A mostly helical protein surface poses a problem of fit: a binder must cover its exposed nonpolar side chains while accommodating the charged ones between them. The site here, on an ArsR family transcriptional regulator from Pseudomonadota, mixes leucine, methionine, valine and phenylalanine with lysine, arginine and glutamate. The binder is a 70-residue minibinder with three helices. Every structure and every verdict on binding below comes from computation rather than experiment.

Target sequence: MMDMLSEEAVRMKERVEEASAFLKSLANPDRLLVACALVDGERSVRELEDLLGIRQPGLSQQLGALREAGLVVARKAGKQVFYRLADPRVETFITTMHALFCAPQAGRGGDGDGH

Starting binder sequence: MSEEEMMPFLLGGLFLREVVENQGPKSELARRAARMAKRLVKRLREYGSVEGELVAEFIEELIEDYEAQQ

Predicted structure:
Amino acid sequence: MMDMLSEEAVRMKERVEEASAFLKSLANPDRLLVACALVDGERSVRELEDLLGIRQPGLSQQLGALREAGLVVARKAGKQVFYRLADPRVETFITTMHALFCAPQAGRGGDGDGH
Amino acid sequence: MSEEEMMPFLLGGLFLREVVENQGPKSELARRAARMAKRLVKRLREYGSVEGELVAEFIEELIEDYEAQQ
């Protein structure tokens, strides 16, 4: 019989490994940027194009992949399509890590430069 | 620390592994994911819980694997 702490760690690792499919979906620069753009609420496809500079049909392909993985949902409003994050684990992950992945670099000197 | 509190840390650590596998160990995304993973270890150890330390040790193994490929 494993002790209580070892059993808990094993169960936690198993749950996270089961979630690895969504991590694979986010381990891509464009898909990660889409997820980041959606963290504050839903956006239309046009808004995502404007924010991210990802050309069609590439943006539609990334949104399709995220939707098939269950990470986003689409809502039609007239001729527009809006997307929002649908997976609470992705919402928590992106919210927690926002500054590391979503925020643009604001520094004046960049990497390796002095002031 | 509850399971819900630990989940983002575990996912953040595993994200480094997925990025290395998908984008390569020398990719810019891997470098950023490694920086994130190091911050997560620091935050976990600030909790002072046994569960947090176990997760921190797990993430450190992933960081060490990443660094060995640099």
């Amino acid at each position: 019989m494993m002790d209580m702490l070892s059993e808990e760690a094993v169960r936690m690792k198993e749950r996270v490994e089961e979630a690895s499919a969504f991590l694979k979906s986010l381990a891509n620069p464009d898909r990660l940027l889409v997820a980041c753009a959606l963290v504050d609420g839903e956006r239309s496809v046009r808004e995502l194009e404007d924010l991210l500079g990802i050309r069609q049909p590439g943006l539609s392909q990334q949104l399709g992949a995220l939707r098939e993985a269950g990470l986003v949902v689409a809502r039609k409003a007239g001729k527009q399509v809006f997307y929002r994050l649908a997976d609470p684990r992705v919402e928590t992950f992106i919210t927690t890590m926002h500054a590391l992945f979503c925020a643009p670099q604001a520094g004046r000197g960049g990497d390796g430069d002095g002031h | 620390m509850s399971e819900e509190e630990m989940m983002p840390f575990l996912l953040g650590g595993l994200f480094l592994r997925e990025v290395v596998e998908n984008q390569g160990p020398k990719s810019e995304l891997a470098r950023r994911a490694a920086r994130m993973a190091k911050r997560l270890v620091k935050r976990l150890r600030e909790y002072g819980s046994v569960e947090g330390e176990l997760v921190a040790e797990f993430i450190e193994e992933l960081i060490e694997d990443y660094e060995a490929q640099q």

In the starting model, the binder's first helix runs along the target from M12 to the loop at A27, and its second helix reaches target N28, P29, M97 and F101. Each new design is made from the working design, the best so far, and compared with it. All mutations are in the binder, and target residues are labelled as such.

The first design combines M6->V and R39->Y, and its predicted affinity is lower. M6, in the first helix, lies against target M12, while R39, in the second, only grazes target L100. Valine shortens a flexible nonpolar side chain, and tyrosine replaces a charge with a ring. The mutant cannot be placed reliably on the target, and either change could be responsible.

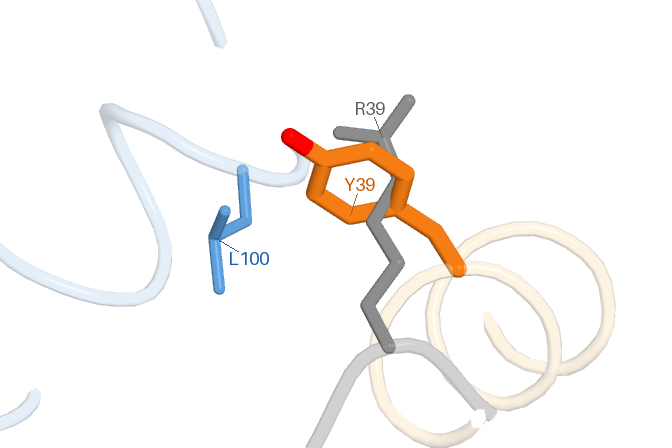
R39->Y beside target L100, with the old side chain in gray, the new one in orange and the target in blue. Throughout, dashed lines are the polar contacts of just the one model drawn; a bond that most other predictions lack is treated as absent in the text.

F15->L, on its own, is disfavored by the calculation. The ring of F15 sits among target L23, L26, A27, L32 and F93. Leucine is also hydrophobic, but it is smaller and lacks a flat aromatic face, and the model finds no dependable binding mode for it. This patch probably needs the size and shape of the ring as well as its nonpolar character.

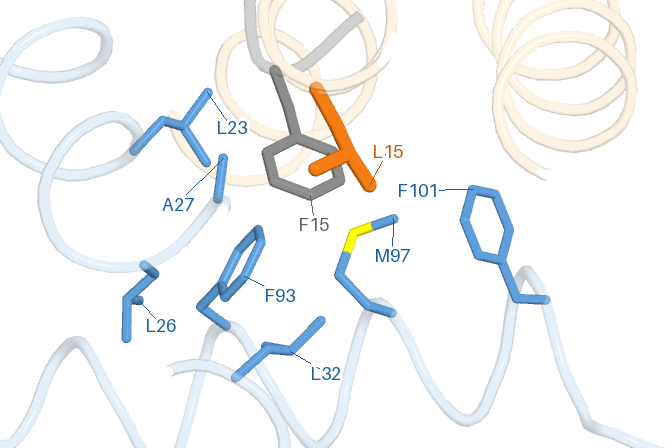
F15->L among target L23, L26, A27, L32, F93, M97 and F101.

With L11->I and R17->M, predicted affinity is much lower. L11 contacts target V16 and F93, and R17 forms a salt bridge with target E17. Isoleucine moves the side chain's branch next to the backbone, which may spoil the fit, and methionine cannot make the ion pair. The resulting complex is too uncertain to show which matters more.

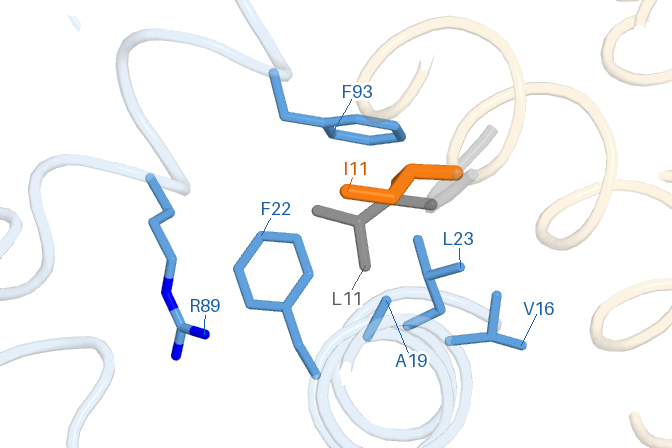
L11->I near target V16, A19, F22, L23 and F93.

The calculation strongly disfavors E3->N, R32->F and R43->I together. E3 rests on target M12 and pairs with target R15, a salt bridge that neutral asparagine cannot keep. Neither arginine has a lasting target contact, but replacing both with hydrophobic residues could make the second helix less suited to water. No reliable pose emerges to test either idea.

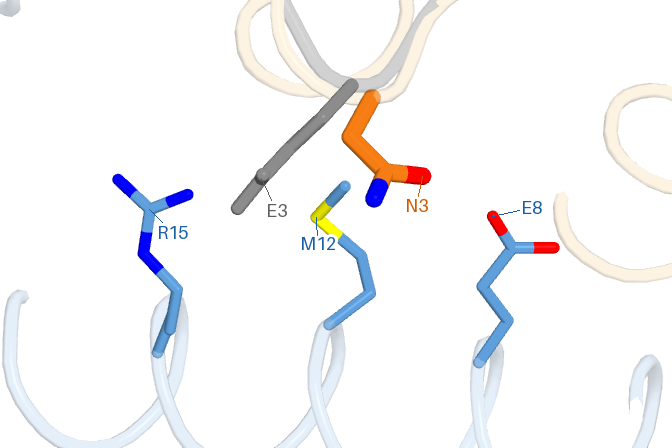
E3->N, overlaid on the earlier pose, near target E8, M12 and R15.

R32->K leaves predicted affinity about the same. Neither side chain holds a consistent contact with the target, and lysine preserves the positive charge, so there is little for the interface to register. The starting sequence remains the working design.

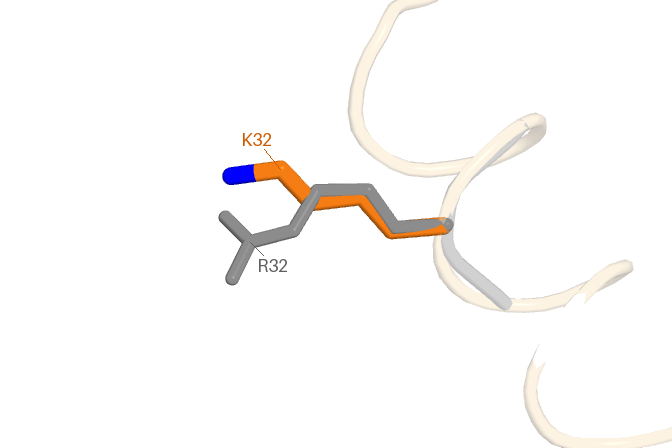
R32->K, with the old binder overlaid on the new pose and no target residue near enough to draw.

Next come L10->M and G12->Q, and predicted affinity is higher. M10 touches target M12 and V16, just as leucine did. Glycine at position 12 hardly reaches target F93, whereas glutamine lies against both F93 and T96 of the target. Nearby, L11 gains target A19, while M7 loses target M12 and F58 loses target K13.

Glutamine plausibly fills an empty space, and it generally suits a helix better than glycine, although its share cannot be separated from that of M10. Both mutations enter the working design.

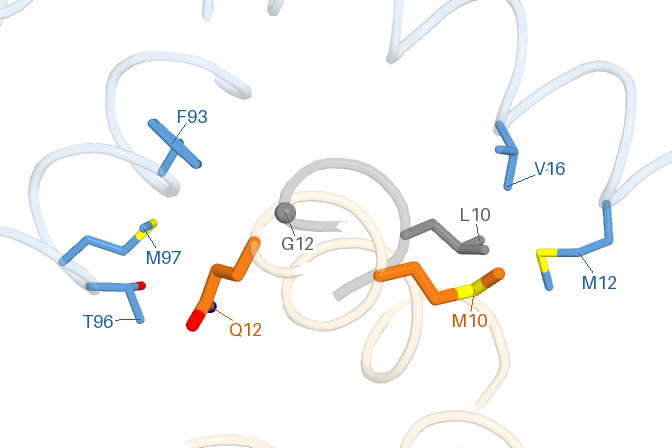
L10->M and G12->Q with target M12, V16, F93, T96 and M97.

Pairing L11->V with A33->R gives a much lower predicted affinity. In the working design, L11 reaches target A19 and F22, and A33 just brushes target F101. Valine may be too short to span the first gap, while arginine brings bulk and charge close to an aromatic ring. Both are only possibilities, since the mutant's position on the target is unresolved.

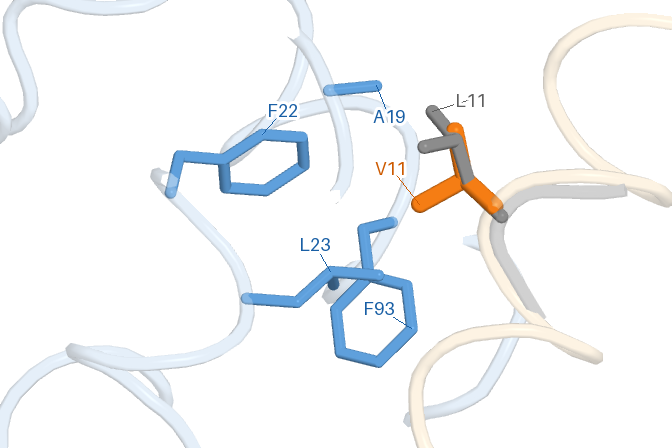
L11->V, overlaid on the earlier pose, near target A19, F22, L23 and F93.

L54->M is neither favored nor disfavored by the calculation. Position 54, in the third helix, makes no sustained target contact with either of these similar nonpolar side chains. The model shows the salt bridge between R17 and target E17 again, but with no overall benefit, and the mutation is set aside.

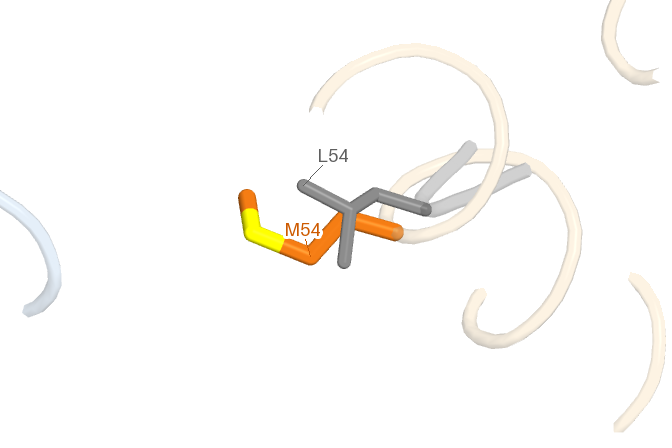
L54->M, with no target residue close enough to be shown.

When E3->D and N22->Q accompany L54->M, the design is favored by the calculation. In the working design, E3 pairs with target R15 but also sits near the like charge of target E8. The shorter aspartate keeps the salt bridge and the contact with target M12 without that close approach. Q22 touches target A27 as asparagine did, E18 now reaches that alanine too, and M54 stays off the interface.

Since L54->M alone makes little difference, the gain probably involves the other mutations, perhaps through less repulsion at position 3 or glutamine's greater helix propensity at 22. All three are carried forward.

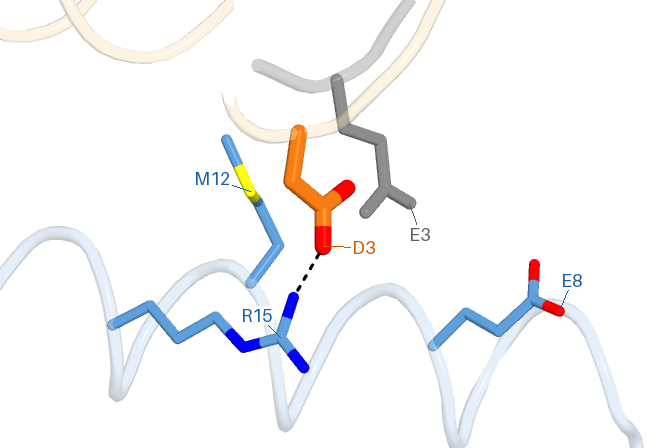
E3->D beside target E8, M12 and R15.

Predicted affinity is far lower for M10->L, Q23->E and R32->E. The first returns position 10, against target M12 and V16, to leucine. Q23 touches target P29 and hydrogen-bonds to the backbone of target A27, and glutamate lacks its amide donor. R32->E reverses a charge that has no regular target partner. The added negative charge may be costly, but without a trustworthy pose the cause remains open.

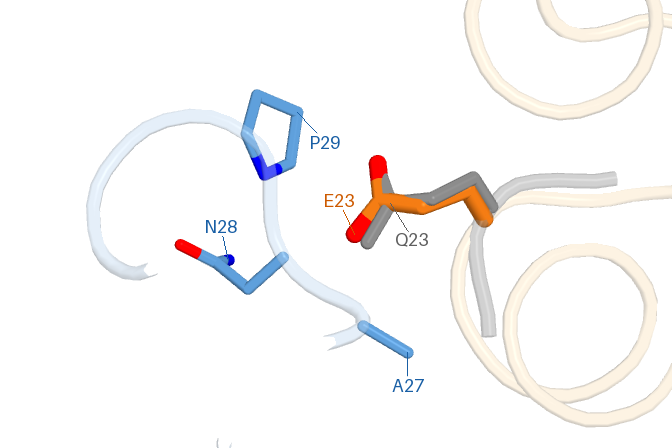
Q23->E near target A27, N28 and P29.

Combining Q23->E with R32->M produces no clear change in predicted affinity. E23 keeps target P29 but loses the backbone hydrogen bond, while M32 finds target F101. E18 trades its contact with target A27 for a salt bridge to target K24, L11 reaches target L23, and R39 hydrogen-bonds to the backbone of target L100. Gains and losses may cancel, so glutamate at 23 is tolerable in this setting. The working design stays as it is.

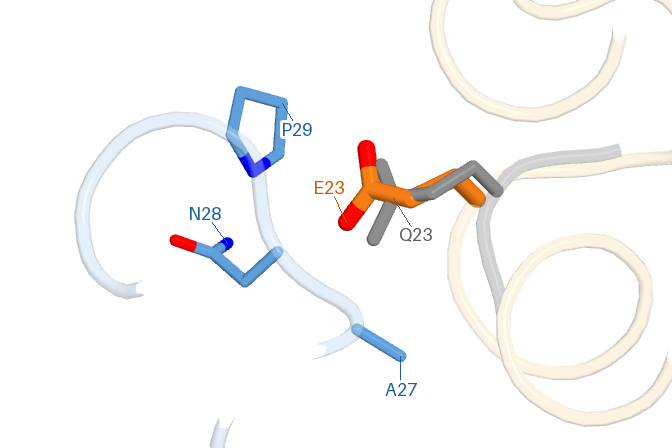
Q23->E against the target loop of A27, N28 and P29.

The single mutation A33->V yields a higher predicted affinity. Neither alanine nor valine keeps a steady hold on the target, so the contacts do not explain the result. A slightly larger nonpolar side chain might adjust how the second helix sits, but that is conjecture. V33 joins the working design.

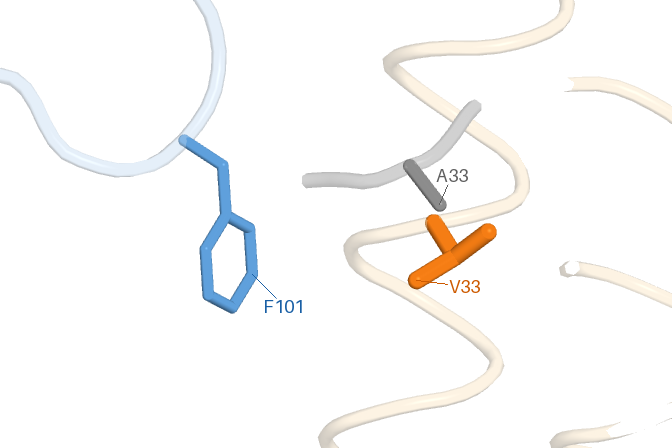
A33->V near target F101.

D3->N with L14->F is strongly disfavored by the calculation. N3 still touches target M12 but loses the salt bridge to target R15. L14 lies on target V16 and E17, whereas the larger phenylalanine lies on target K13 and V16. The lost ion pair is a plausible cost, consistent with the earlier design containing N3, though the ring may also fit poorly.

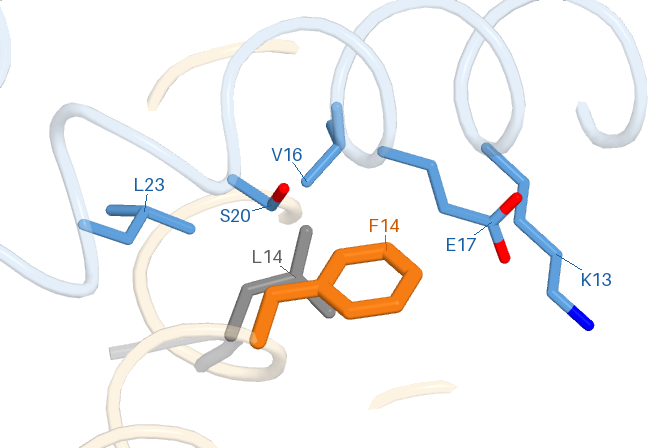
L14->F among target K13, V16, E17, S20 and L23.

For L11->Y alone, predicted affinity is lower. Leucine here contacts target S20 and F93. Tyrosine keeps F93, gives up S20 and spreads over target A19, F22 and L23. Elsewhere L14 gains target L23 and E18 loses target A27. Broader contact need not mean a better fit: with its neighbors unchanged, the ring may shift the helix or bury its hydroxyl unfavorably.

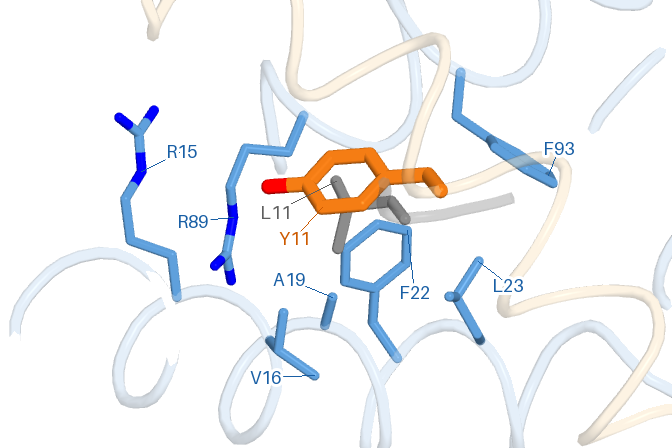
L11->Y near target V16, A19, F22, L23 and F93.

Making L11->Y together with L14->I and R32->M leaves predicted affinity roughly level with the working design. Y11 touches the same residues as in the preceding design. I14 keeps target V16 and exchanges target E17 for S20 and L23, while M32 lies on target F101, as arginine now does. R17 hydrogen-bonds to target S20 and E18 also touches it, but Q12 loses target T96, F15 loses target M97 and E18 loses target A27.

One or both added mutations appear to offset the tyrosine, suggesting that its cost depends on its surroundings. None of the three is kept.

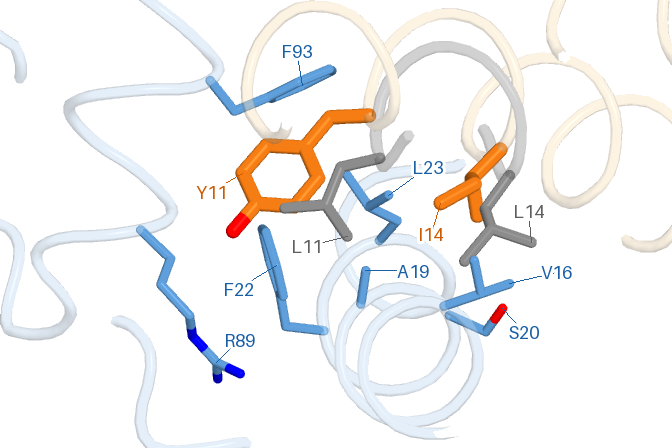
L11->Y and L14->I with target V16, A19, S20, F22, L23 and F93.

The calculation disfavors the combination of M10->L, Q23->E and R32->F. L10 retains target M12 but lets go of target V16, and M7 loses target M12. E23 swaps the backbone hydrogen bond at target A27 for a hydrogen bond to target N28, and still touches target P29. F32 simply takes over arginine's contact with target F101. Because E23 is tolerated in another design, thinner packing along the first helix is a reasonable suspect, though it is not isolated.

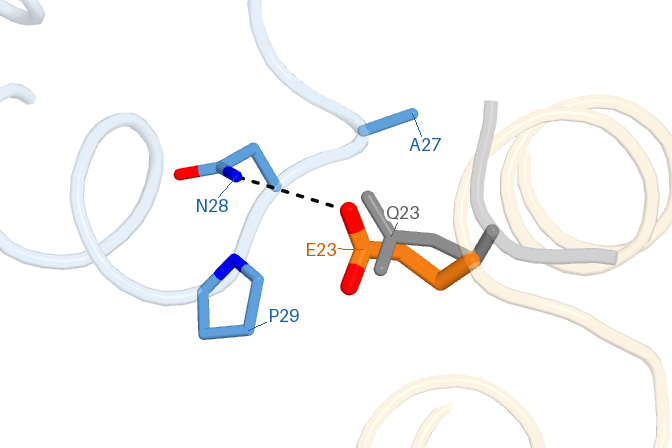
Q23->E alongside target A27, N28 and P29.

P8->Q, L14->I and F15->H bring a far lower predicted affinity, with no convincing bound arrangement. P8 rests on target T96, and L14 on target V16 and E17. F15 occupies its nonpolar patch, which now includes target M97. Histidine offers a smaller, polar ring that would be costly to bury there. Given the result for F15->L and the earlier tolerance of I14, it is the likeliest cause, although Q8 may contribute.

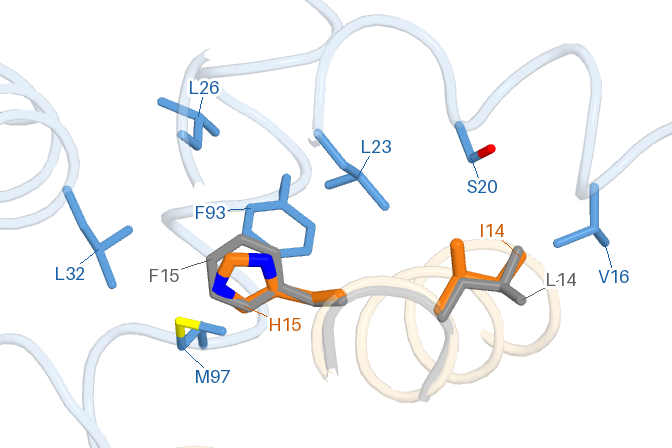
F15->H and L14->I, overlaid on the earlier pose, with target V16, S20, L23, L26, L32, F93 and M97.

With D3->W, M10->L and R17->P, the design is heavily disfavored by the calculation. These mutations remove the side chains that pair with target R15 and E17, and alter the packing on target M12 and V16. Proline also lacks the backbone NH needed within a helix and may kink it. The model gives no secure placement, so the individual costs are unknown.

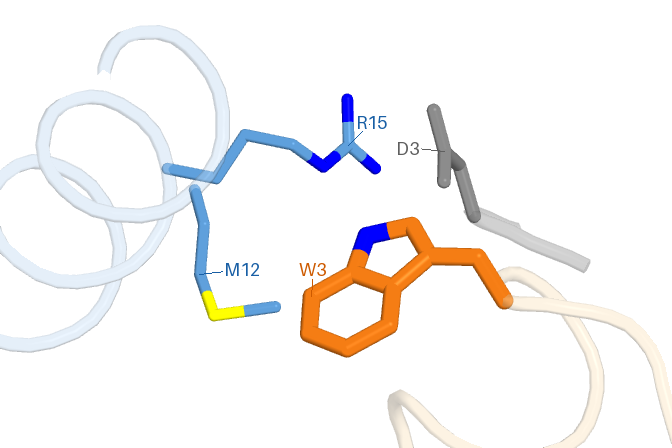
D3->W near target M12 and R15.

The best design overall is the one completed by A33->V, which also carries E3->D, L10->M, G12->Q, N22->Q and L54->M. Its predicted affinity is far higher than that of the starting binder, and its interface is modelled with confidence.

Final binder sequence: MSDEEMMPFMLQGLFLREVVEQQGPKSELARRVARMAKRLVKRLREYGSVEGEMVAEFIEELIEDYEAQQ

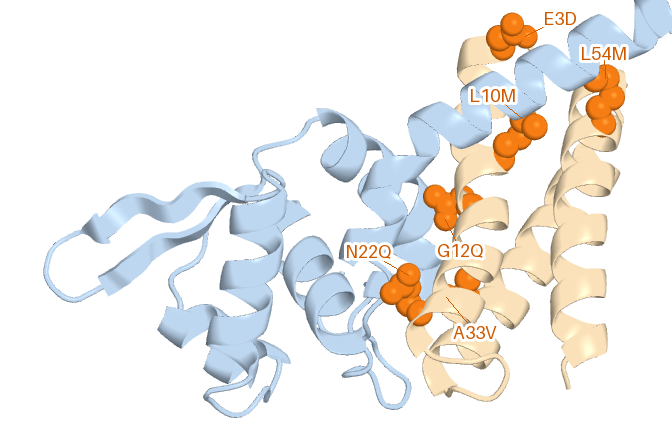
The whole final complex, with the target in pale blue, the binder in pale orange and the side chains that differ from the start as orange spheres.

For this target, the predictions favor a first helix that carries most of the interface on closely fitted nonpolar side chains. Position 15 does best with phenylalanine against target L23, L26, A27, L32, F93 and M97. Leucine is the safest choice at 11, beside target F93, and M7, M10 and L14 cover target V16. Glutamine at 12, adopted together with M10, lies on target F93, T96 and M97 and hydrogen-bonds to the backbone of target F93.

Around this core, the favored designs place a short acidic residue at 3 for target R15, arginine at 17 for target E17, and glutamines at 22 and 23 on the loop at target A27. On the second helix, L29, R32 and M36 cover target F101. Position 32 allows some variation, and valine is favored at 33 for reasons the contacts do not reveal.

The predictions argue most directly against leucine at 15 and against tyrosine at 11 without compensating changes. On evidence from combined mutations only, they also discourage a polar ring at 15, isoleucine or valine at 11, a return to leucine at 10, proline within the first helix at 17, and loss of the charges at 3 and 17.